# Replacements in an antibody Fv against a Nakamurella Dabb family protein

The Fv covers a largely helical face of the target, a Dabb family protein from Nakamurella, along with adjoining loop and strand residues. This surface mixes small and hydrophobic side chains with charged ones.

Target sequence: MIRHILLAQVPTESEKAMLQSFDDLRAVVDRLPGATGLAFGPSRSPEALERGFTHGLCIDFVDHDALKLYADDAEHRAIGQRIVGCALGGVDGLVVVDLELH

Starting Fv: VH: QVQLQESGPGLVKPSETLSLTCTVSGGSIEFHYLSWIRQPPGKGLEWIGYIFFLDVTRYNPSLKSRVTISVDTAKNQFSLNLNSVTAADTAVYYCARVENMFDITTGDFDYTDVWGQGTPVTVSS VL: DIVMTQSPLSLPVTPGEPASMSCRSSQSLLSRLGNNKLDWYLQKPGQSPQLLIYLGSKLASGVSDRFSGSGSGTNFTLKISRVEAEDVGVYYCMQFVKFTATFGPGTKVDIK

A model of the two together, with the target as the first chain:
Amino acid sequence: MIRHILLAQVPTESEKAMLQSFDDLRAVVDRLPGATGLAFGPSRSPEALERGFTHGLCIDFVDHDALKLYADDAEHRAIGQRIVGCALGGVDGLVVVDLELH
Amino acid sequence: QVQLQESGPGLVKPSETLSLTCTVSGGSIEFHYLSWIRQPPGKGLEWIGYIFFLDVTRYNPSLKSRVTISVDTAKNQFSLNLNSVTAADTAVYYCARVENMFDITTGDFDYTDVWGQGTPVTVSS
Amino acid sequence: DIVMTQSPLSLPVTPGEPASMSCRSSQSLLSRLGNNKLDWYLQKPGQSPQLLIYLGSKLASGVSDRFSGSGSGTNFTLKISRVEAEDVGVYYCMQFVKFTATFGPGTKVDIK
């Protein structure tokens, strides 16, 4: 099981476009085998340790083959361009990790 | 092949609004940075601003109070409005689709630049 | 605002010889990912600008390997290993950190 986590620095003026882009990934995740659990939203952490990463998204993949289907998907790539465009400083405003779950 | 073409009046009176349109052919404007740049006679390039398709704009701080960039998806066009022009706004105006995007498949940046040919605008009584 | 400067503003050249020009920024252009957000454009006489170098050192598609870009942070250099007549024009650097873009004043390259 691989947990895909994206954290984003999202300027106020980009927030609607970013959240729409996250939501548009639902159709991609629903279609792709081995992809589940799309969840996203703004941080509501009481700890105030976001370091400017105000929003996040999570997707679960059964294995690396499922993650690769997502990575190579044309619709995901198109949505990914919008996500980069909505982040503060483009890709510099993103953190992406793929956690191997124990 | 993607091509960009500026259109609009070449002469604008002081205090009026300069309005230009960029028509994109041979490609989509969706999910692209759509930019306006100008060049006063004998001078360098000045970035005016860009729009993401639909909602996100960024403007040169020196022009921000006077500039609006908008998009018309149905016509595959984007536009520049510059209010309250003076002689200092006389320039060649370029539209461009210029972007530097990270490609998650290759792990590298995919850079493209497509410019219009430029349209001269004179601000004069 | 990030201020961009270029030197020299005018660069007379002889075909076959090397040429070099510099670009400096008032703030670092180095991204968190280690990329320099600095591009070089050439505007040939009567033409729109065209991309030569992106991210400080990467050649754009179709650009001769006679062109090279180097530098990091606040100080960047464009070099032409062997000048050709078609290299005449104005060379602009441009930064695109923090959502805004700023061009340098340009270096005008002319045949001597």
């Amino acid at each position: 099981m691989i947990r895909h986590i994206l954290l984003a620095q999202v300027p106020t003026e980009s927030e609607k476009a970013m959240l729409q882009s996250f939501d548009d990934l639902r159709a991609v995740v629903d279609r792709l085998p081995g992809a589940t659990g799309l969840a996203f939203g703004p941080s509501r952490s009481p700890e105030a340790l976001e370091r400017g990463f105000t929003h996040g998204l999570c997707i679960d993949f059964v294995d690396h083959d499922a993650l690769k289907l997502y990575a190579d998907d044309a619709e995901h790539r198109a949505i990914g361009q919008r996500i980069v465009g909505c982040a503060l400083g483009g890709v510099d405003g993103l953190v992406v990790v793929d956690l191997e779950l124990h | 092949q993607v091509q960009l073409q500026e259109s609009g009046p070449g002469l604008v009176k002081p205090s009026e609004t300069l309005s230009l349109t960029c028509t994109v052919s041979g490609g989509s404007i969706e999910f692209h940075y759509l930019s306006w740049i100008r060049q006063p006679p004998g001078k360098g390039l000045e970035w005016i601003g860009y729009i993401f398709f639909l909602d996100v704009t960024r403007y040169n701080p020196s022009l921000k109070s006077r500039v609006t960039i908008s998009v018309d998806t149905a016509k595959n066009q984007f536009s520049l409005n510059l209010n309250s022009v003076t002689a200092a706004d006389t320039a060649v105006y370029y539209c461009a689709r210029v972007e530097n995007m990270f490609d998650i498949t290759t792990g590298d940046f995919d850079y493209t630049d497509v410019w219009g040919q430029g349209t001269p605008v004179t601000v004069s009584s | 605002d990030i201020v961009m400067t270029q030197s020299p503003l005018s660069l007379p050249v002889t075909p076959g010889e090397p040429a070099s020009m510099s670009c400096r920024s008032s703030q670092s252009l180095l991204s968190r990912l280690g990329n320099n957000k600095l591009d070089w454009y050439l505007q040939k006489p009567g033409q729109s600008p065209q991309l030569l170098i992106y991210l400080g050192s990467k050649l754009a598609s179709g650009v001769s390997d006679r062109f090279s870009g180097s530098g990091s942070g606040t100080n960047f250099t464009l070099k032409i290993s062997r000048v050709e007549a078609e290299d005449v024009g104005v060379y602009y650097c441009m930064q695109f950190v923090k959502f805004t873009a700023t061009f340098g004043p340009g270096t005008k390259v002319d045949i001597k």

All structures and binding effects here are computed, and only experiments could confirm them. Binder residues carry the label VH or VL, while unlabelled residues are the target's. Numbering runs sequentially along each chain. Each design is built on and compared with the incumbent, the best design so far.

## VL p.Lys37Tyr

Q: VL Lys37, in CDR-L1, forms a salt bridge with Asp92 and a hydrogen bond to the Gly89 backbone. What does tyrosine do here?

A: Predicted binding is about the same, and the incumbent stays. The tyrosine rests against Asp92 and hydrogen-bonds to it, which may offset the lost lysine contacts.

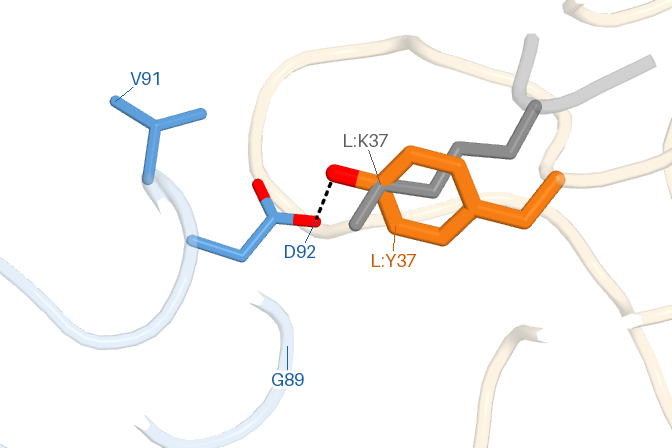
VL p.Lys37Tyr is shown with Gly89, Val91 and Asp92, with the old side chain gray, the new one orange and target residues blue. Each close-up shows one of several predicted models, with close polar atoms joined by dashes; the text goes by what most predictions agree on, which may be fewer bonds.

## VH p.Phe109Ile

Q: VH Phe109, in CDR-H3, lies against Val91. How does isoleucine compare?

A: The design ranks lower and is dropped. It has no reliable modelled placement, so its contacts are unknown. A shorter, branched side chain may not cover the valine as the ring does.

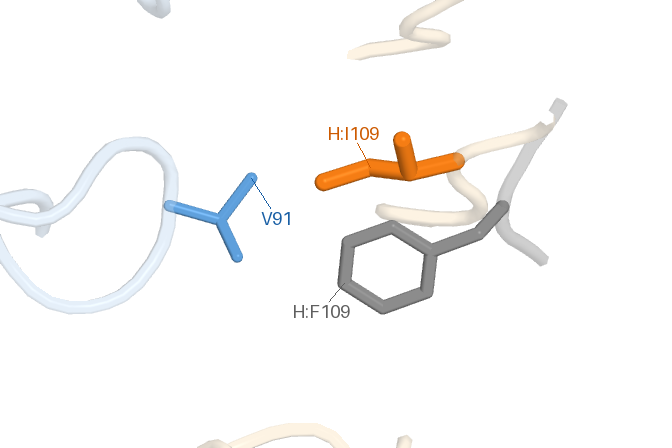
VH p.Phe109Ile is shown with Val91.

## VH p.Phe52His / VL p.Ser31Tyr / VL p.Leu33His

Q: VH Phe52, in CDR-H2, touches Gly85. In CDR-L1, VL Ser31 hydrogen-bonds to Asp92 and VL Leu33 meets Val91. What follows from histidine, tyrosine and histidine, respectively?

A: The design underperforms in silico and is set aside. Its binding geometry is uncertain. Two hydrophobic contacts become more polar and a small residue becomes bulky, but their effects cannot be separated.

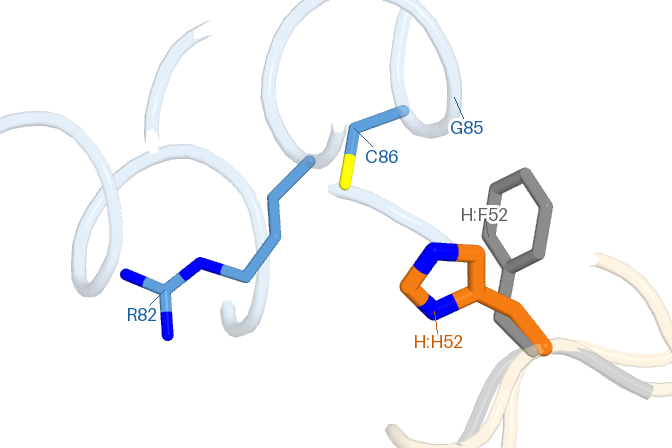
VH p.Phe52His, laid onto the earlier design's pose, is shown with Arg82, Gly85 and Cys86.

## VH p.Phe31Tyr / VH p.Phe52Val / VL p.Ser31Val

Q: VH Phe31, in CDR-H1, leans on Arg82, VH Phe52 touches Gly85, and VL Ser31 bonds to Asp92. How do a tyrosine and two valines fare?

A: Predicted binding is weaker, so the incumbent remains. No dependable pose emerges. Valine has neither the ring's reach nor the serine's hydroxyl, though no single replacement can be blamed.

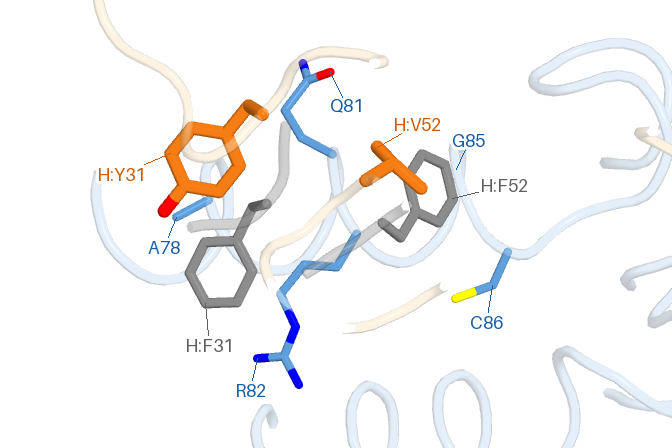
VH p.Phe31Tyr / VH p.Phe52Val is shown with Ala78, Gln81, Arg82, Gly85 and Cys86.

## VL p.Ser31Tyr

Q: VL Ser31 hydrogen-bonds to Asp92. What happens when tyrosine is the only replacement?

A: It scores below the incumbent and is discarded. The complex is not modelled with confidence. Tyrosine keeps a hydroxyl but holds it much farther from the backbone, plausibly too far for the same bond.

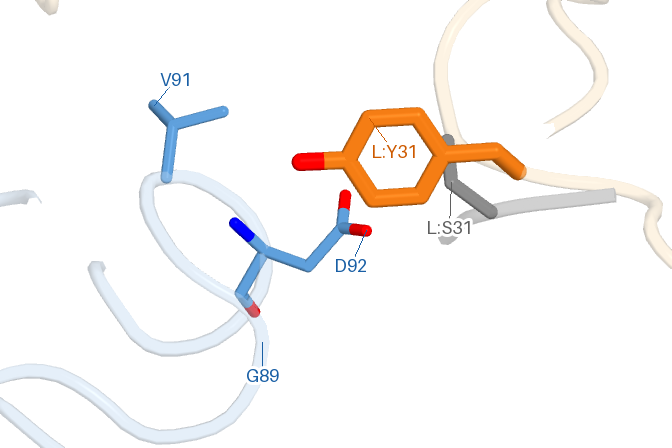
VL p.Ser31Tyr, laid onto the earlier design's pose, is shown with Gly89, Val91 and Asp92.

## VH p.Met101Asn / VL p.Ser31His / VL p.Leu33His

Q: VH Met101, in CDR-H3, contacts Gln81, while VL Ser31 and VL Leu33 meet Asp92 and Val91. What do asparagine and two histidines bring?

A: The modelled interaction gets weaker, and none is kept. With the pose unresolved, lost hydrophobic contact and crowding near Asp92 are both only possibilities.

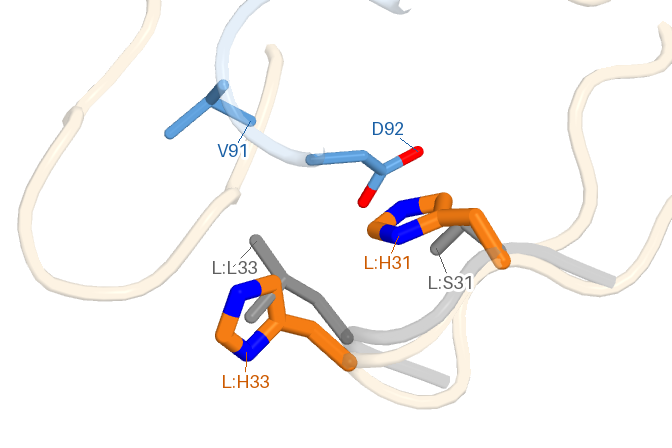
VL p.Ser31His / VL p.Leu33His, laid onto the earlier design's pose, is shown with Val91 and Asp92.

## VL p.Leu33Gln

Q: VL Leu33 sits against Val91. What is the effect of glutamine, similar in size but polar?

A: This design ranks lower, and leucine stays. Its placement is unreliable, but an amide is probably a poor partner for valine, whose side chain offers no hydrogen bonds.

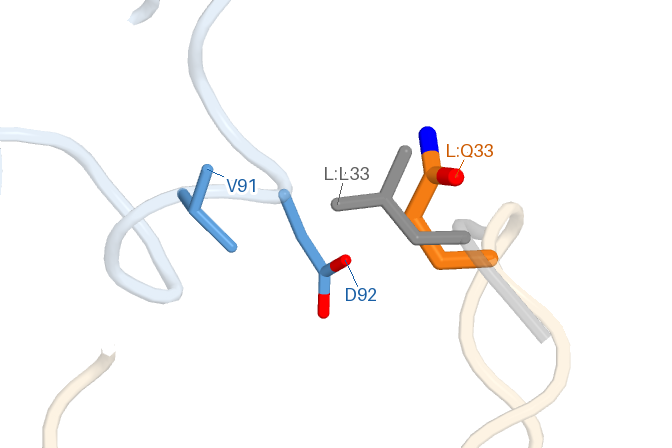
VL p.Leu33Gln is shown with Val91 and Asp92.

## VH p.Asn100Arg / VL p.Val97Phe / VL p.Phe99Met

Q: VH Asn100, in CDR-H3, and VL Val97, in CDR-L3, make no consistent target contact. Nearby, VL Phe99 touches Ala87 and Leu88. How do arginine, phenylalanine and methionine perform?

A: The design outperforms in silico and becomes the incumbent, carrying all three forward. VH Arg100 grazes Gln81, VL Phe97 brushes Gly89, and VL Met99 lies against Leu88. VL Lys98 also gains contact with Leu88, and VL Ser31 nestles against Asp92. The light chain may fit this loop more closely, but no one replacement can take the credit.

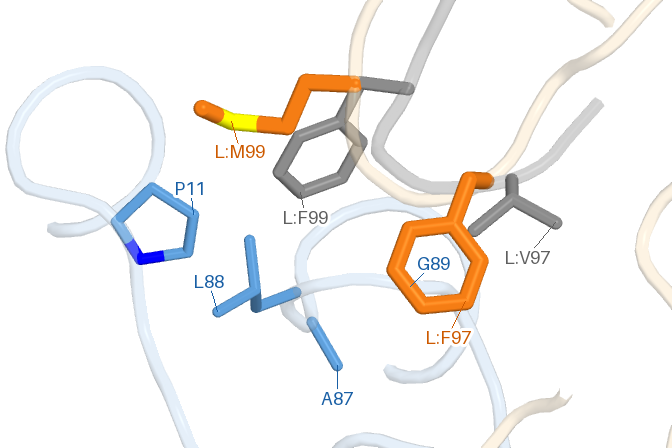
VL p.Val97Phe / VL p.Phe99Met is shown with Pro11, Ala87, Leu88 and Gly89.

## VL p.Leu33Gly

Q: VL Leu33 now touches both Val91 and Asp92. What does removing its side chain do?

A: Predicted binding is weaker, and the replacement is rejected. The model settles on no clear pose. Like glutamine, glycine takes away hydrophobic cover for Val91, and it may also loosen the loop.

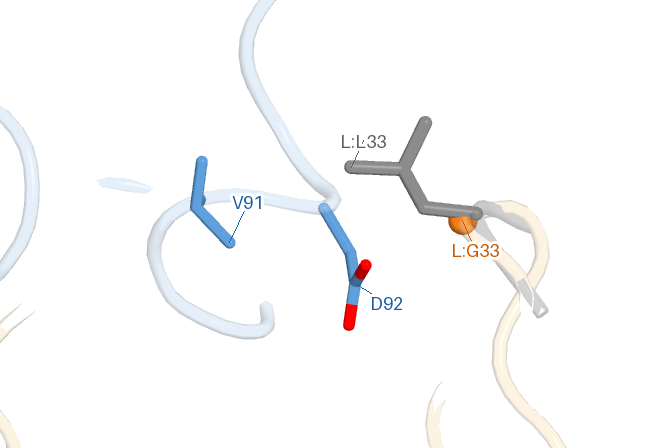
VL p.Leu33Gly is shown with Val91 and Asp92.

## VH p.Phe31Asp

Q: The ring of VH Phe31 rests on Arg82. How does aspartate compare?

A: The modelled interaction gets much stronger, making this the new incumbent. Aspartate keeps the contact with Arg82 and adds a salt bridge. Pairing opposite charges is the likely source of the gain.

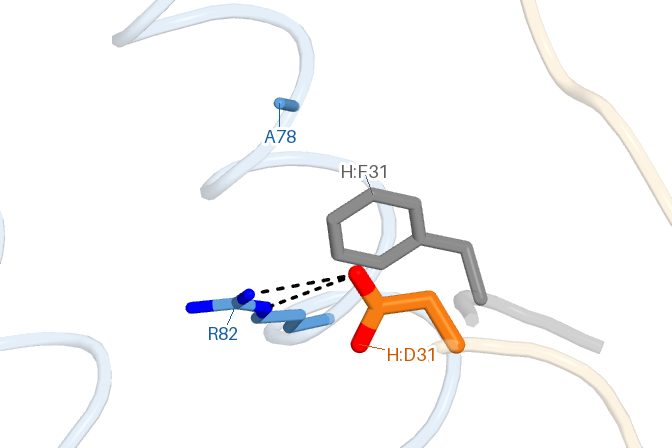
VH p.Phe31Asp is shown with Ala78 and Arg82.

## VH p.Phe52Ile

Q: VH Phe52 now spans Arg82 and Gly85. What changes with isoleucine?

A: The design scores below the incumbent, so phenylalanine is retained. Isoleucine makes no lasting target contact. VH Phe53 leaves Ala17 and picks up Gly85 and Cys86, while VH Leu54 loses Ala17 and Gln20. The flat ring seems to fit over the glycine and hold CDR-H2 in position.

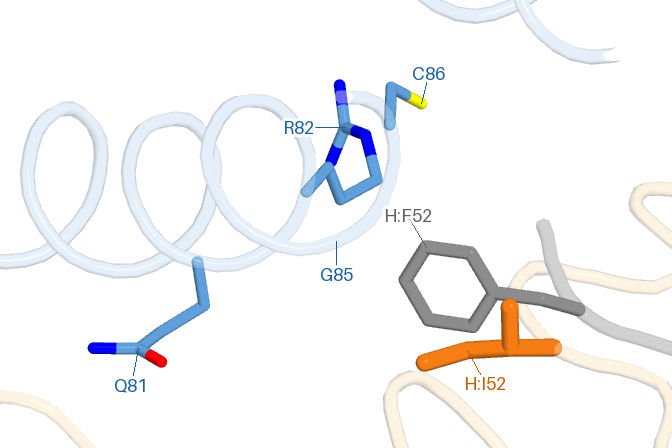
VH p.Phe52Ile is shown with Gln81, Arg82, Gly85 and Cys86.

## VH p.Tyr33Gly / VH p.Arg58Lys / VL p.Arg32Lys

Q: VH Tyr33, in CDR-H1, skims Gly85. VH Arg58, in CDR-H2, hydrogen-bonds to Ser14, and VL Arg32, in CDR-L1, to the Asp92 backbone. What comes of glycine and two lysines?

A: The design ranks far lower and is abandoned. No trustworthy pose results. Lysine keeps arginine's charge but not its hydrogen-bonding geometry, and losing the tyrosine could leave a cavity. Any of the three may contribute.

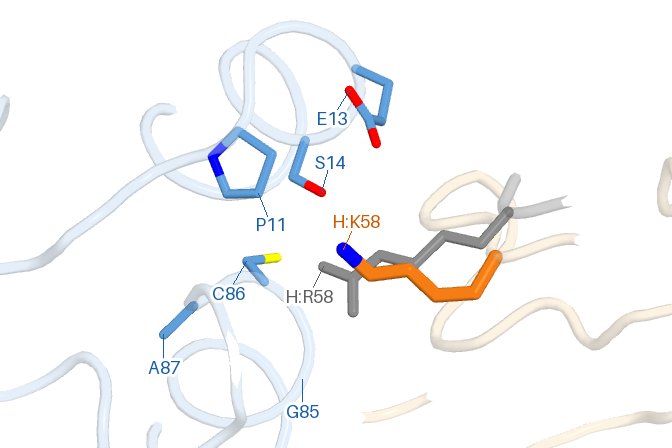
VH p.Arg58Lys is shown with Pro11, Glu13, Ser14, Gly85, Cys86 and Ala87.

## VH p.Asp31Asn

Q: VH Asp31 touches Arg82 and forms a salt bridge with it. How does its neutral counterpart fare?

A: Asparagine underperforms in silico, and aspartate stays. The contact with Arg82 survives, but the salt bridge is gone. Since the two side chains have nearly the same shape, the comparison points to charge.

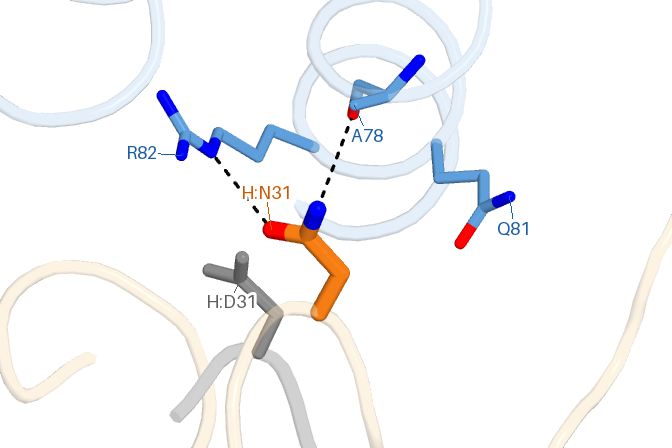
VH p.Asp31Asn is shown with Ala78, Gln81 and Arg82.

## VH p.Phe53Asp

Q: VH Phe53, in CDR-H2, lies against Ala17 and Arg82. What does aspartate do at this position?

A: Predicted binding is much weaker, and the incumbent stands. The new contacts cannot be determined. Aspartate probably sacrifices hydrophobic contact with Ala17 and may be repelled by nearby Asp24. Being near an arginine does not by itself make a position suit an acid.

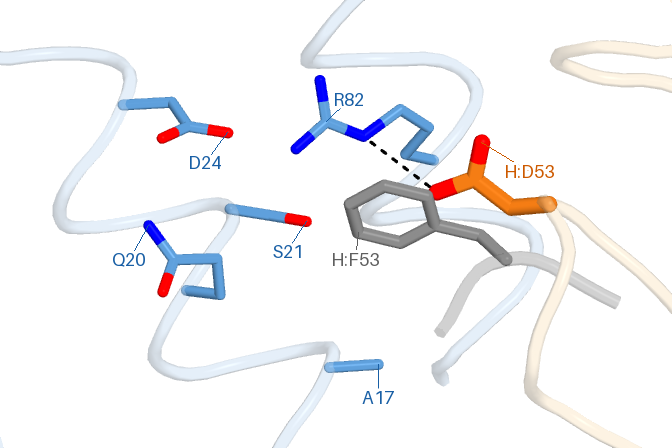
VH p.Phe53Asp is shown with Ala17, Gln20, Ser21, Asp24 and Arg82.

## VH p.Asp31Tyr

Q: VH Asp31 pairs with Arg82. What is the result of placing tyrosine there?

A: It scores far below the incumbent and is not adopted. Tyrosine touches Arg82 without a salt bridge, as phenylalanine and asparagine do. All three trail aspartate, suggesting that contact alone cannot substitute for the negative charge.

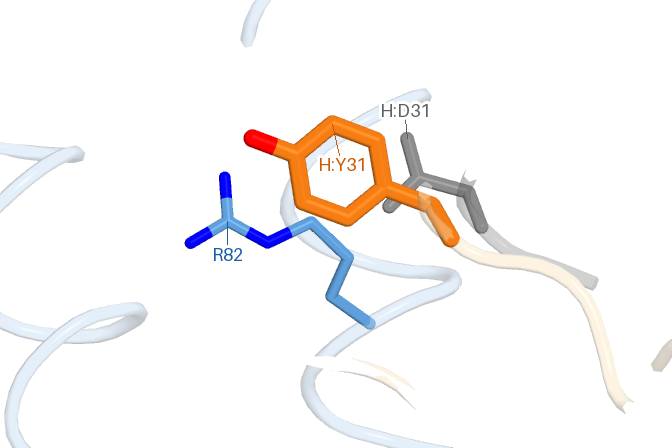
VH p.Asp31Tyr is shown with Arg82.

## VL p.Lys98Arg

Q: VL Lys98, in CDR-L3, runs alongside Leu88. How does arginine compare?

A: The modelled interaction is essentially unchanged, and lysine is kept. Arginine also contacts Leu88, presumably because either residue can offer it a long aliphatic stem.

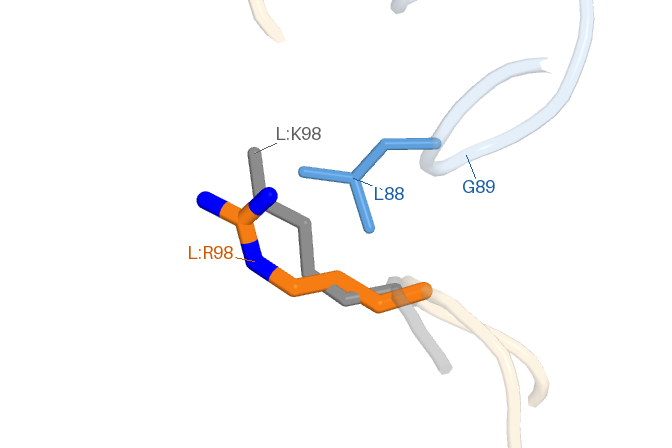
VL p.Lys98Arg is shown with Leu88 and Gly89.

## VH p.Ile104Phe

Q: VH Ile104, in CDR-H3, makes only glancing contact with Ala71, His76 and Arg77. What does phenylalanine do?

A: The design ranks higher and becomes the incumbent. The ring settles against Gly80 and Val84. Glycine leaves room on the helix surface, and the ring probably fills it while covering the hydrophobic valine.

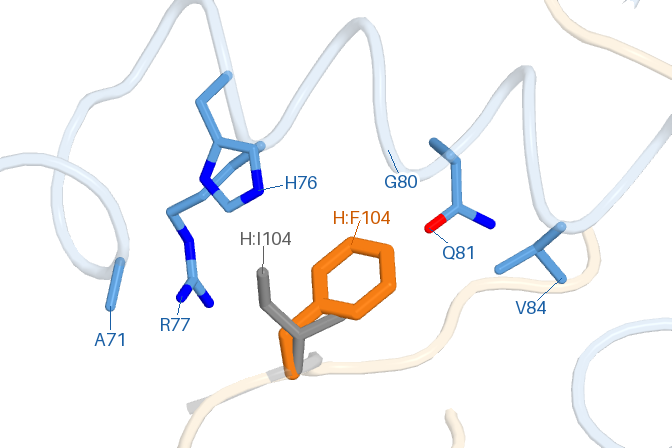
VH p.Ile104Phe is shown with Ala71, His76, Arg77, Gly80, Gln81 and Val84.

## The resulting Fv

The best design carries VH p.Phe31Asp / VH p.Asn100Arg / VH p.Ile104Phe / VL p.Val97Phe / VL p.Phe99Met. Its predicted binding is much stronger than that of the starting Fv, and its interface is modelled with confidence.

Final Fv: VH: QVQLQESGPGLVKPSETLSLTCTVSGGSIEDHYLSWIRQPPGKGLEWIGYIFFLDVTRYNPSLKSRVTISVDTAKNQFSLNLNSVTAADTAVYYCARVERMFDFTTGDFDYTDVWGQGTPVTVSS VL: DIVMTQSPLSLPVTPGEPASMSCRSSQSLLSRLGNNKLDWYLQKPGQSPQLLIYLGSKLASGVSDRFSGSGSGTNFTLKISRVEAEDVGVYYCMQFFKMTATFGPGTKVDIK

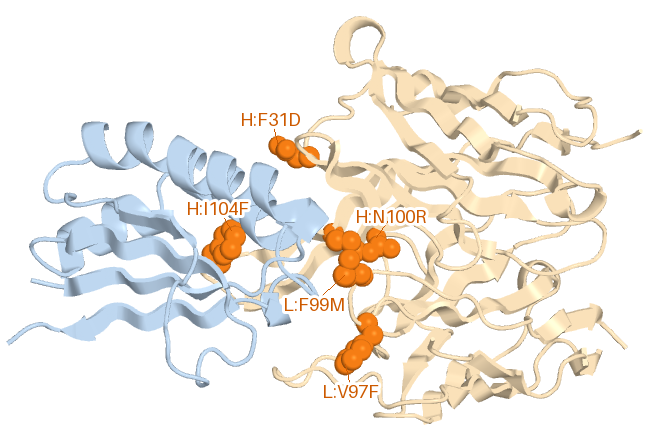
The final complex is shown with the target pale blue, the binder pale orange and side chains that differ from the start as orange spheres.

## What this target wants from a binder

Along the helix bearing Arg82, the predictions favor a negative charge at VH 31 and aromatic rings close by: VH Phe52 over Gly85, VH Phe53 against Ala17 and Arg82, and VH Phe104 on Gly80 and Val84. VH Asp103 and VH Thr105 also make polar contacts with Arg77, though neither is varied.

At Val91, they favor hydrophobic cover from VH Phe109 and VL Leu33, which VH Phe102 joins. Asp92 appears to suit a small hydrogen-bond donor at VL 31 and accepts lysine or tyrosine at VL 37. Beside Leu88, lysine and arginine do equally well at VL 98, while VH Arg100, VL Phe97 and VL Met99 are supported only as a set.

The predictions argue against neutral residues at VH 31, isoleucine at VH 52 or VH 109, aspartate at VH 53, bulk at VL 31, and a polar or missing side chain at VL 33.